A tryptophan in a loop near the N-terminus is the landmark of this site on UPF0250 protein Kkor_0335, from Kangiellaceae. From there the site spreads across a helix, several strands and a second loop. The binder is a 122-residue nanobody, numbered sequentially along its chain rather than by an antibody scheme. All complexes here are models, and all binding outcomes are predictions drawn from them, not measurements.

Target sequence: MTQNYDRDELWQFPCEICFKVMAVNRDGIDMEVAEVVNRHAPNDYSPASKLSRDGNYVSLSFMVVVETKEQVDAMYREVFTVEGVKMTL

Starting design: QWQLVESGGGLVQAGGSLRLSCTASGFTLSVIAEGWYRQTAGNEREWVAFINLEGNTIYADSVKGRFTISRDNAKNTVYLQMNSLKPEDTAVYYCATSAFDGSKRNANYMYWGQGTPVTVSS

In silico complex, binder last:
């Protein structure tokens, strides 16, 4: 699929996003990802998690209220600093 | 109207191959990742494979080495090449796109196709 960004002027903040991350299933991965989320969108967010069939990966989903585009971009960029994060969705 | 249309499903014998296609039409989206889920009767959908805009991929362990996801940007199409199929791969396969939709004021959404059934007979 080939897609273009719409211009950022279509965002209306604050808004709620579903921030989803696919990661290796290891101890603490959920807390470490949550720390990135809560650092950029200050609150006490915790993920809903779902294991892969074999248990080797976890999907972490956060419903996050964001106030700026900069928060969104920072979360998507910085979550990859957590060891074991493989992809955002 | 924005749509994801899957094709390529069908009946195949164990050990065989199928190639699924997913073509997007309609809106401009700011894509995060594209991929495939599958669902068997009585179970929740499970992720199978994803590819991001940079071409990085992730596969569920049950399909690694057998399935390959790829993208042809010129055709607006994502493919799932499924080789060495097993009866346990029987499912309805859904194309999925995670994207920011500029026509909606909220953030990312997961968009789904109608699904294409795959049956692998023993």
């Amino acid at each position: 699929m080939t897609q273009n960004y719409d211009r950022d002027e279509l965002w209306q903040f604050p808004c709620e996003i579903c921030f989803k991350v696919m990661a290796v299933n290891r101890d603490g991965i959920d807390m470490e990802v949550a720390e990135v989320v809560n650092r950029h969108a200050p609150n006490d967010y915790s993920p809903a998690s779902k294991l892969s069939r074999d248990g080797n990966y976890v999907s972490l989903s956060f419903m996050v209220v964001v106030e700026t585009k900069e928060q969104v971009d920072a979360m998507y960029r910085e979550v990859f600093t957590v060891e074991g994060v493989k992809m955002t969705l | 109207q924005w749509q994801l249309v899957e094709s390529g499903g069908g009946l195949v014998q164990a050990g065989g191959s199928l190639r699924l296609s997913c073509t997007a039409s309609g809106f401009t989206l700011s894509v995060i990742a594209e991929g495939w889920y599958r669902q068997t009767a009585g179970n929740e959908r499970e992720w199978v494979a994803f590819i991001n805009l940079e071409g990085n991929t992730i596969y569920a362990d049950s399909v690694k080495g057998r399935f390959t996801i790829s993208r042809d940007n010129a055709k607006n199409t994502v493919y799932l090449q499924m080789n060495s199929l097993k009866p346990e791969d029987t499912a309805v396969y859904y194309c999925a796109t995670s994207a920011f939709d500029g026509s909606k004021r909220n953030a990312n959404y997961m968009y789904w196709g109608q699904g294409t059934p795959v049956t692998v007979s023993s």

At the start, the binder's CDR3 sets F100 against target W11, V72 and Y76, while S98 and N108 hydrogen bond to the target backbone. Binder I32 in CDR1 and F50 in CDR2 meet the target's last residue, L89. Binder I58 and the framework residue W47 both rest on target Y57. Each variant is made from the working design, the best so far, and compared with it.

## Variant 1: F100L

Predicted binding after F100L is worse than that of the working design. The phenylalanine spans target W11, V72 and Y76, whereas leucine keeps only W11. The smaller side chain seems unable to bridge the target's loop and helix, so F100 stays.

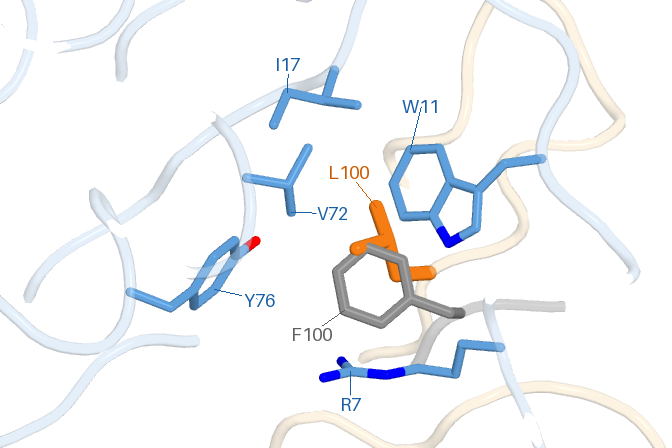
F100L, with the old side chain in gray, the new one in orange, and target R7, W11, I17, V72 and Y76 in blue. These views use one predicted model apiece and draw its polar contacts as dashes; the description keeps to bonds found in a majority of the models.

## Variant 2: I58V+F100R

I58V+F100R greatly weakens modeled binding. Binder I58 normally lies against target Y57, K86 and M87, and F100 occupies a hydrophobic patch. The mutant cannot be placed reliably, so its contacts are unknown, and this pair alone cannot show which mutation is responsible.

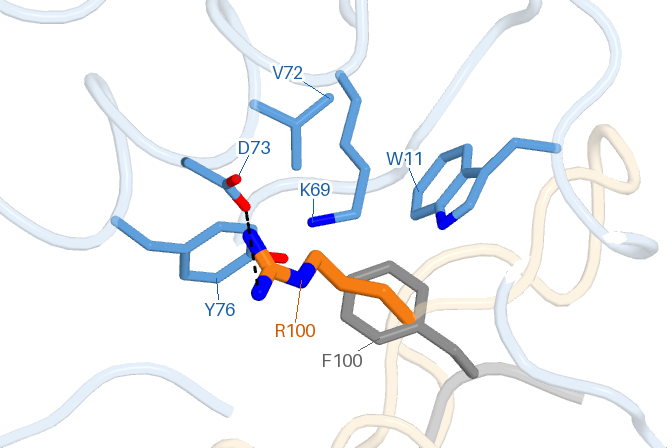
F100R beside target W11, K69, V72, D73 and Y76.

## Variant 3: S30G

The S30G mutant looks like a step backward in the predictions. The CDR1 serine only grazes target N4 and Y5, yet with glycine the binding pose becomes uncertain. Such light contacts do not explain the loss, though glycine may make the loop too flexible.

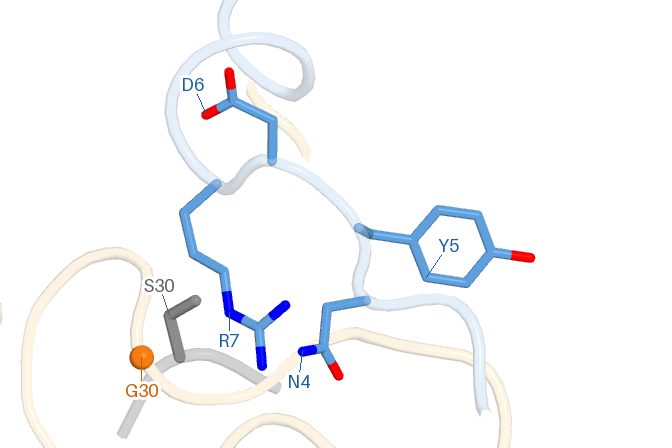
S30G near target N4, Y5, D6 and R7.

## Variant 4: F27L+N108M

F27L+N108M is likely a setback for computed binding. Binder N108 hydrogen bonds to the backbone of target C18 and L89. Methionine trades those bonds for nonpolar contact with target W11, I17 and Y76, while binder F100 loses Y76 and picks up target L10. Position 27 also gives up its faint contact with target Q3. Methionine may be competing with F100 for space, but neither mutation is tested alone.

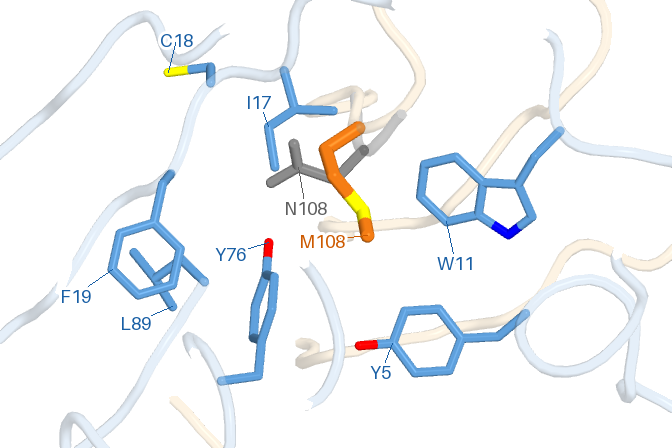
N108M among target W11, I17, C18, Y76 and L89.

## Variant 5: S98L+N108L

With S98L+N108L, expected binding is far worse than that of the working design. Both original residues hydrogen bond to the backbone of target L89, and binder N108 also to that of C18. Leucine side chains are bulkier and cannot make such bonds, which may be why no dependable pose emerges.

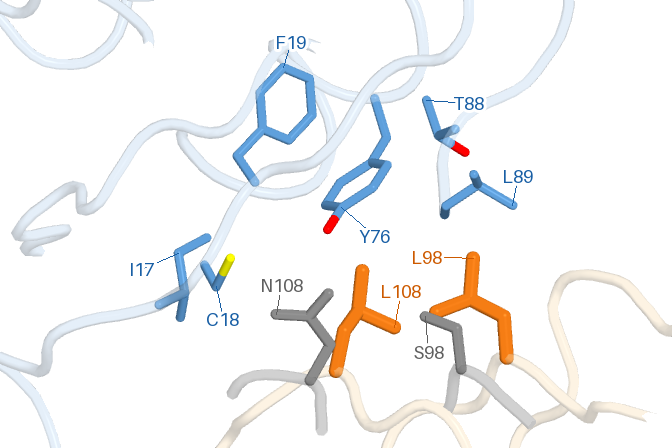
S98L+N108L with target I17, C18, F19, Y76, T88 and L89.

## Variant 6: I58V

I58V sharply weakens predicted binding. Isoleucine fits against target Y57, K86 and M87, and with valine, just one carbon smaller, the model no longer settles on a pose. This spot appears to need the full reach of isoleucine. The mutation is also enough to account for variant 2, which leaves the effect of F100R unknown.

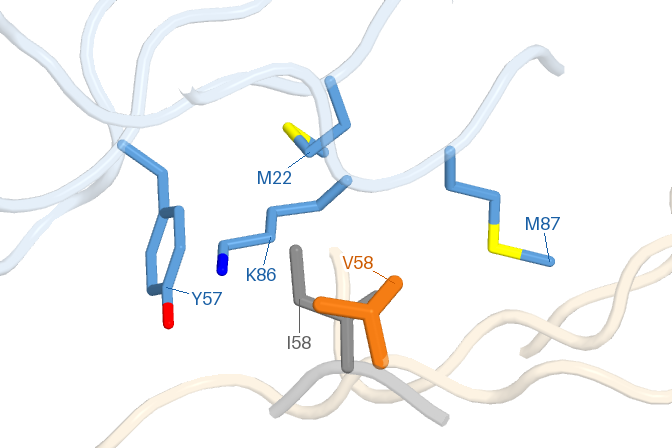
I58V facing target M22, Y57, K86 and M87.

## Variant 7: S30E+F50D

Honestly, the S30E+F50D mutant looks like a large step backward in the models. Binder F50 covers target L89 and S30 skims the N-terminal loop, but the mutant has no trustworthy placement. Aspartate would put a charge against a hydrophobic side chain, and glutamate might be repelled by target D6. Either could contribute.

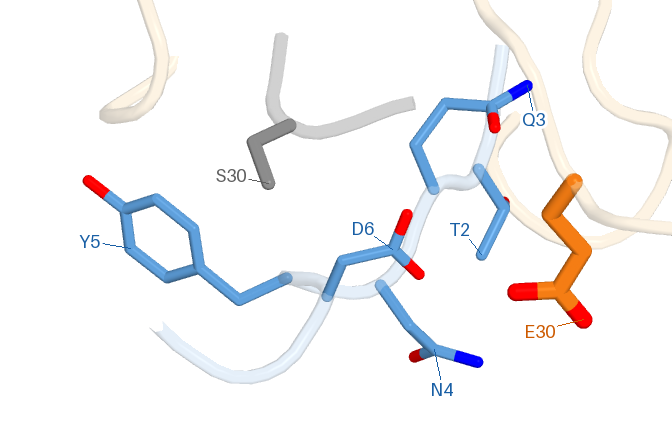
S30E, laid onto the earlier design's pose, near target T2, Q3, N4, Y5 and D6.

## Variant 8: K104P+A107L

K104P+A107L is predicted to be a major setback. Binder K104 has no lasting contact with the target, while A107 tucks against target W11 and I17. The mutant's pose is unresolved. Leucine may be too large for the alanine's space, or proline may distort CDR3. The starting sequence remains the working design.

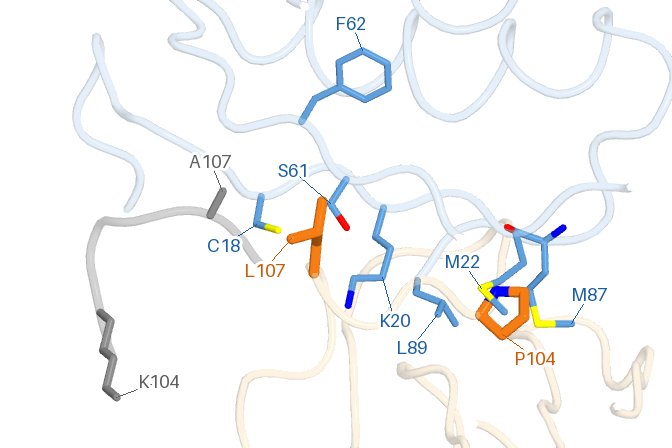
K104P+A107L, laid onto the earlier design's pose, with target C18, K20, M22, M87 and L89.

## Variant 9: L29F+G102R

Predicted binding after L29F+G102R is far better than that of the working design. Where glycine hardly reaches target L10, arginine lies against it, probably using the nonpolar stretch of its long side chain. Position 29 stays peripheral, brushing target M1 instead of N4. Elsewhere, binder I58 gains target M22, and binder N108 loses its hydrogen bond to L89. The contacts point toward R102, but the two effects are not separated. Both mutations enter the working design.

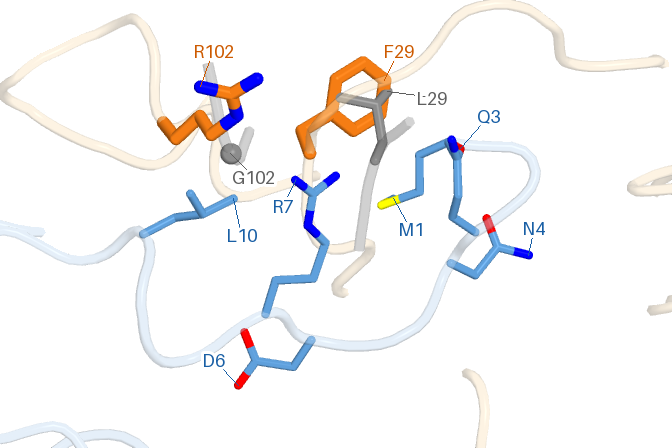
L29F+G102R with target M1, Q3, N4, D6, R7 and L10.

## Variant 10: R102K

R102K leaves modeled binding essentially unchanged. Lysine rests on target L10 just as arginine does. Both offer a long aliphatic stem with a positive tip, so the guanidinium group itself seems unnecessary. The working design keeps R102.

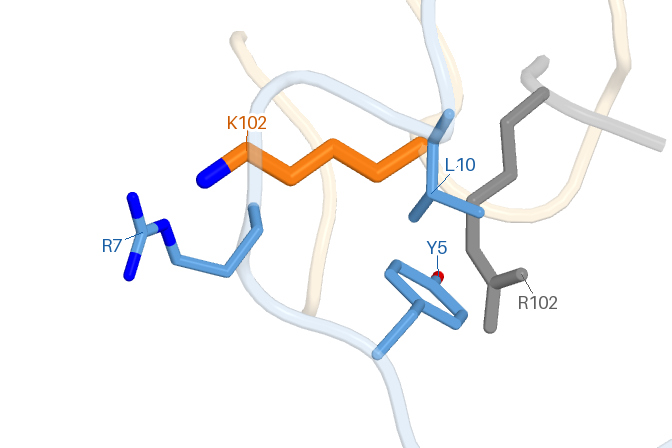
R102K next to target Y5, R7 and L10.

## Variant 11: Y59F

The Y59F mutant looks like a wash in the predictions. Either ring makes only glancing contact with target Y57, suggesting that the binder's hydroxyl adds little here. Y59 is retained.

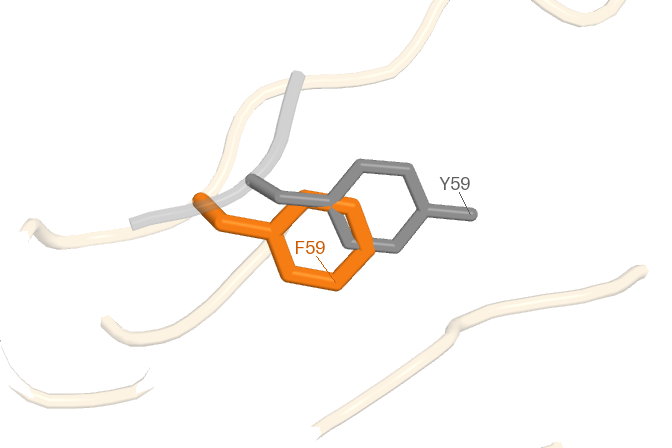
Y59F, with no target residue close enough to be drawn.

## Variant 12: F29L+F50R

F29L+F50R is likely a severe setback for computed binding. In the working design, F50 sits on target M22, M87 and L89, while F29 merely brushes M1. The mutant yields no reliable pose. Burying arginine in that hydrophobic cluster is a plausible cause and echoes the variant containing F50D, although both charged replacements come with a second mutation.

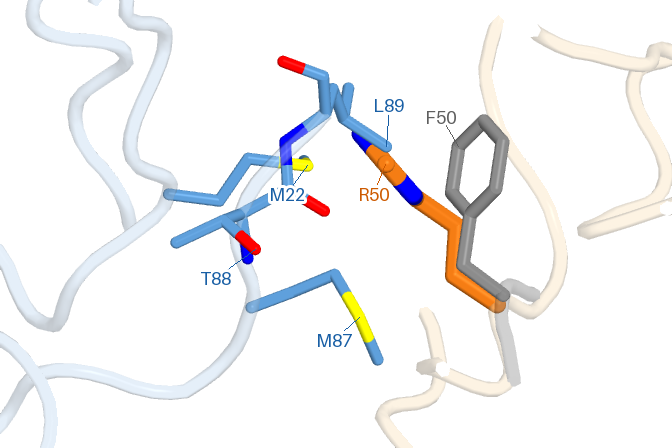
F50R, laid onto the earlier design's pose, against target M22, M87, T88 and L89.

## Variant 13: V31T

Expected binding after V31T is on par with that of the working design. Valine lightly touches target M1 and N4, and the similarly shaped but polar threonine holds no steady contact. There appears to be little to lose at this edge of the interface, and V31 stays.

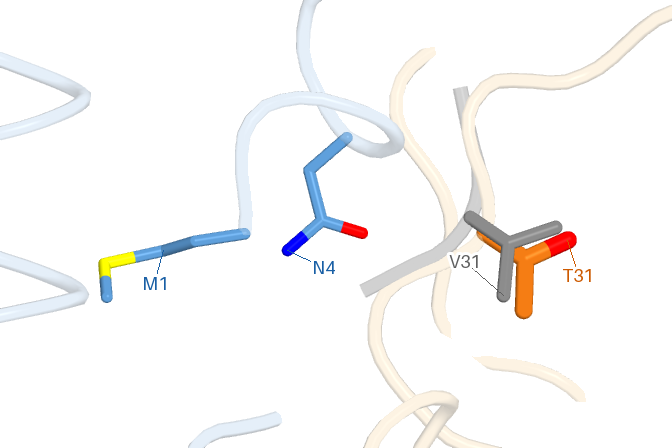
V31T near target M1 and N4.

## Variant 14: S30R

S30R strengthens predicted binding. Serine only skims target N4 and R7, whereas arginine lies along target D6 and forms a salt bridge with D73 on the helix. It also comes close to the positive charge of target K69, but the new interactions apparently outweigh that repulsion. R30 joins F29 and R102 in the working design.

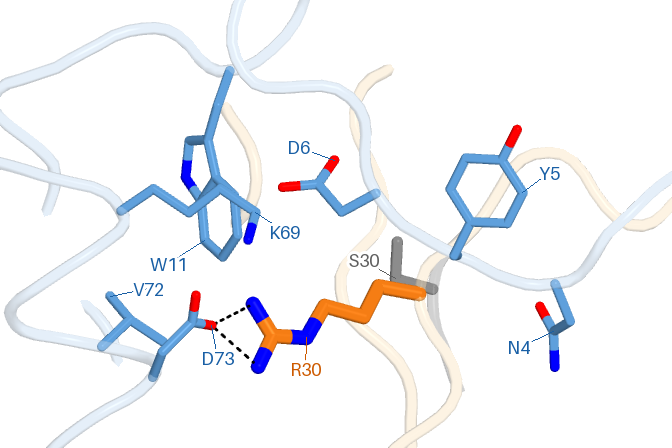
S30R with target N4, D6, W11, K69 and D73.

## Variant 15: F29L+L53P

The F29L+L53P mutant looks like a big step backward in the models. Binder F29 scarcely meets target N4 and L53 has no consistent partner, so lost contacts do not explain why the pose becomes uncertain. Proline may bend CDR2 and displace its neighbors at the interface, though it is not tested alone.

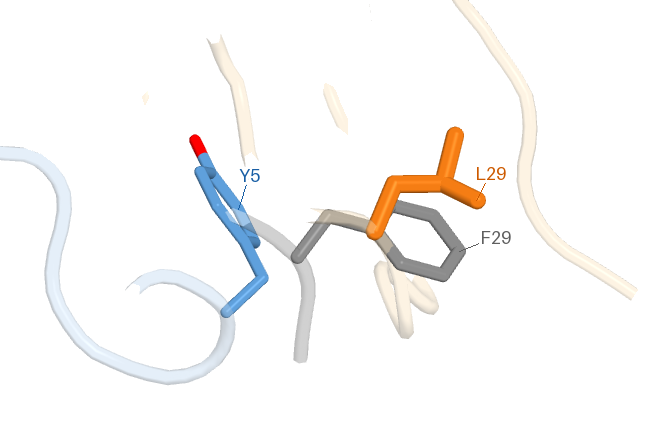
F29L beside target Y5.

## Variant 16: N52S

N52S is predicted to be a large setback. Serine still contacts target M87, as asparagine does. Binder I58 loses target M22, while binder E44 gains a salt bridge to target K50 and R102 gains contact with target W11. These mixed changes do not readily explain so large a drop. Asparagine may help hold CDR2 in shape.

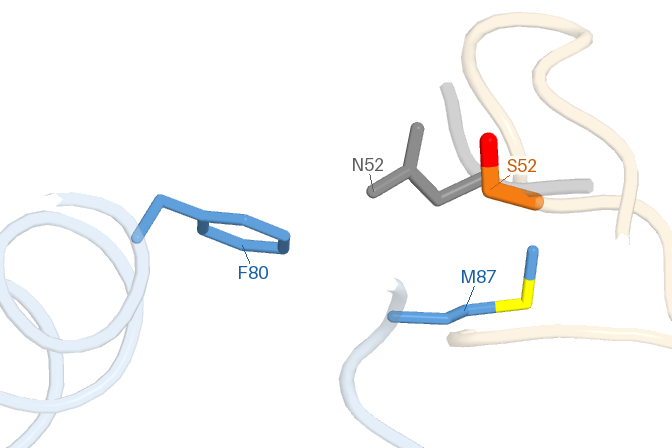
N52S next to target F80 and M87.

## Variant 17: I32Y+R102W

Modeled binding after I32Y+R102W is far worse than that of the working design. Binder I32 touches target Y76, T88 and L89, but tyrosine keeps only Y76. Tryptophan at 102 holds target L10 and adds W11. Elsewhere, binder A33 gains contact with L89, S98 hydrogen bonds to its backbone, and E44 pairs with target K50, while I58 loses target M22. The added contacts do not rescue the variant. One or both large rings may shift the binder out of its close fit.

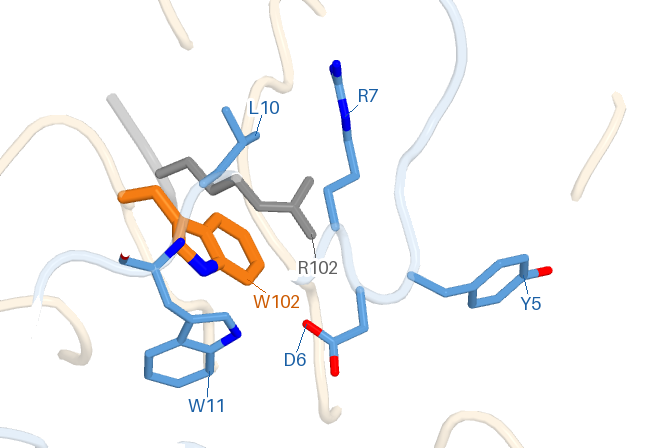
R102W with target Y5, D6, R7, L10 and W11.

## Variant 18: F29L+Y109A

F29L+Y109A leaves predicted binding about the same, and neither mutation is kept. Position 29 loses a marginal contact with target N4, and position 109 has no regular partner before or after. Unless the two effects cancel, F29 matters little. That points indirectly to G102R for the gain in variant 9, and to F50R and L53P for the losses in variants 12 and 15.

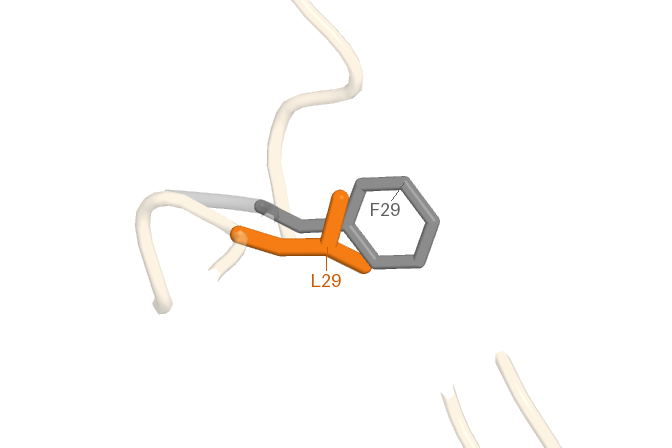
F29L, with no target residue near enough to be shown.

## The final design

The best design overall is the starting sequence with L29F+S30R+G102R. It is predicted to bind far better than the start, and its interface is modeled with confidence.

Final sequence: QWQLVESGGGLVQAGGSLRLSCTASGFTFRVIAEGWYRQTAGNEREWVAFINLEGNTIYADSVKGRFTISRDNAKNTVYLQMNSLKPEDTAVYYCATSAFDRSKRNANYMYWGQGTPVTVSS

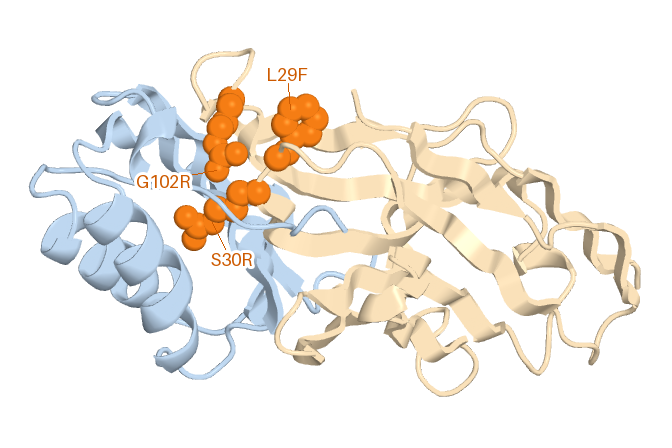
The whole final complex, with the target in pale blue, the binder in pale orange, and the side chains that differ from the start as orange spheres.

## What the target wants from a binder

The predictions favor a closely fitted hydrophobic center. Binder F100 supplies an aromatic ring for target W11, I17, V72 and Y76, and binder I32 a branched side chain for Y76, T88 and L89. Binder W47, F50 and I58 cover the surface formed by target M22, Y57, M87 and L89. Position 58 is sensitive even to the step from isoleucine to valine.

Beside this center, the models prefer compact polar residues in the binder: N52 against target M87, S98 against L89, and N108 hydrogen bonded to the backbone of C18. At the rim they favor long, positive side chains, with arginine at 30 reaching target D73 and arginine or lysine at 102 lying on target L10. Binder positions 31 and 59 tolerate conservative changes, and 29 and 109 appear permissive too.

The predictions argue against shrinking binder N52, I58 or F100, and against glycine at 30. With less certainty, because the evidence comes from paired mutations, they also disfavor a charge at 50, hydrophobic replacements at 98 and 108, extra bulk at 32 or 107, and proline at 53 or 104.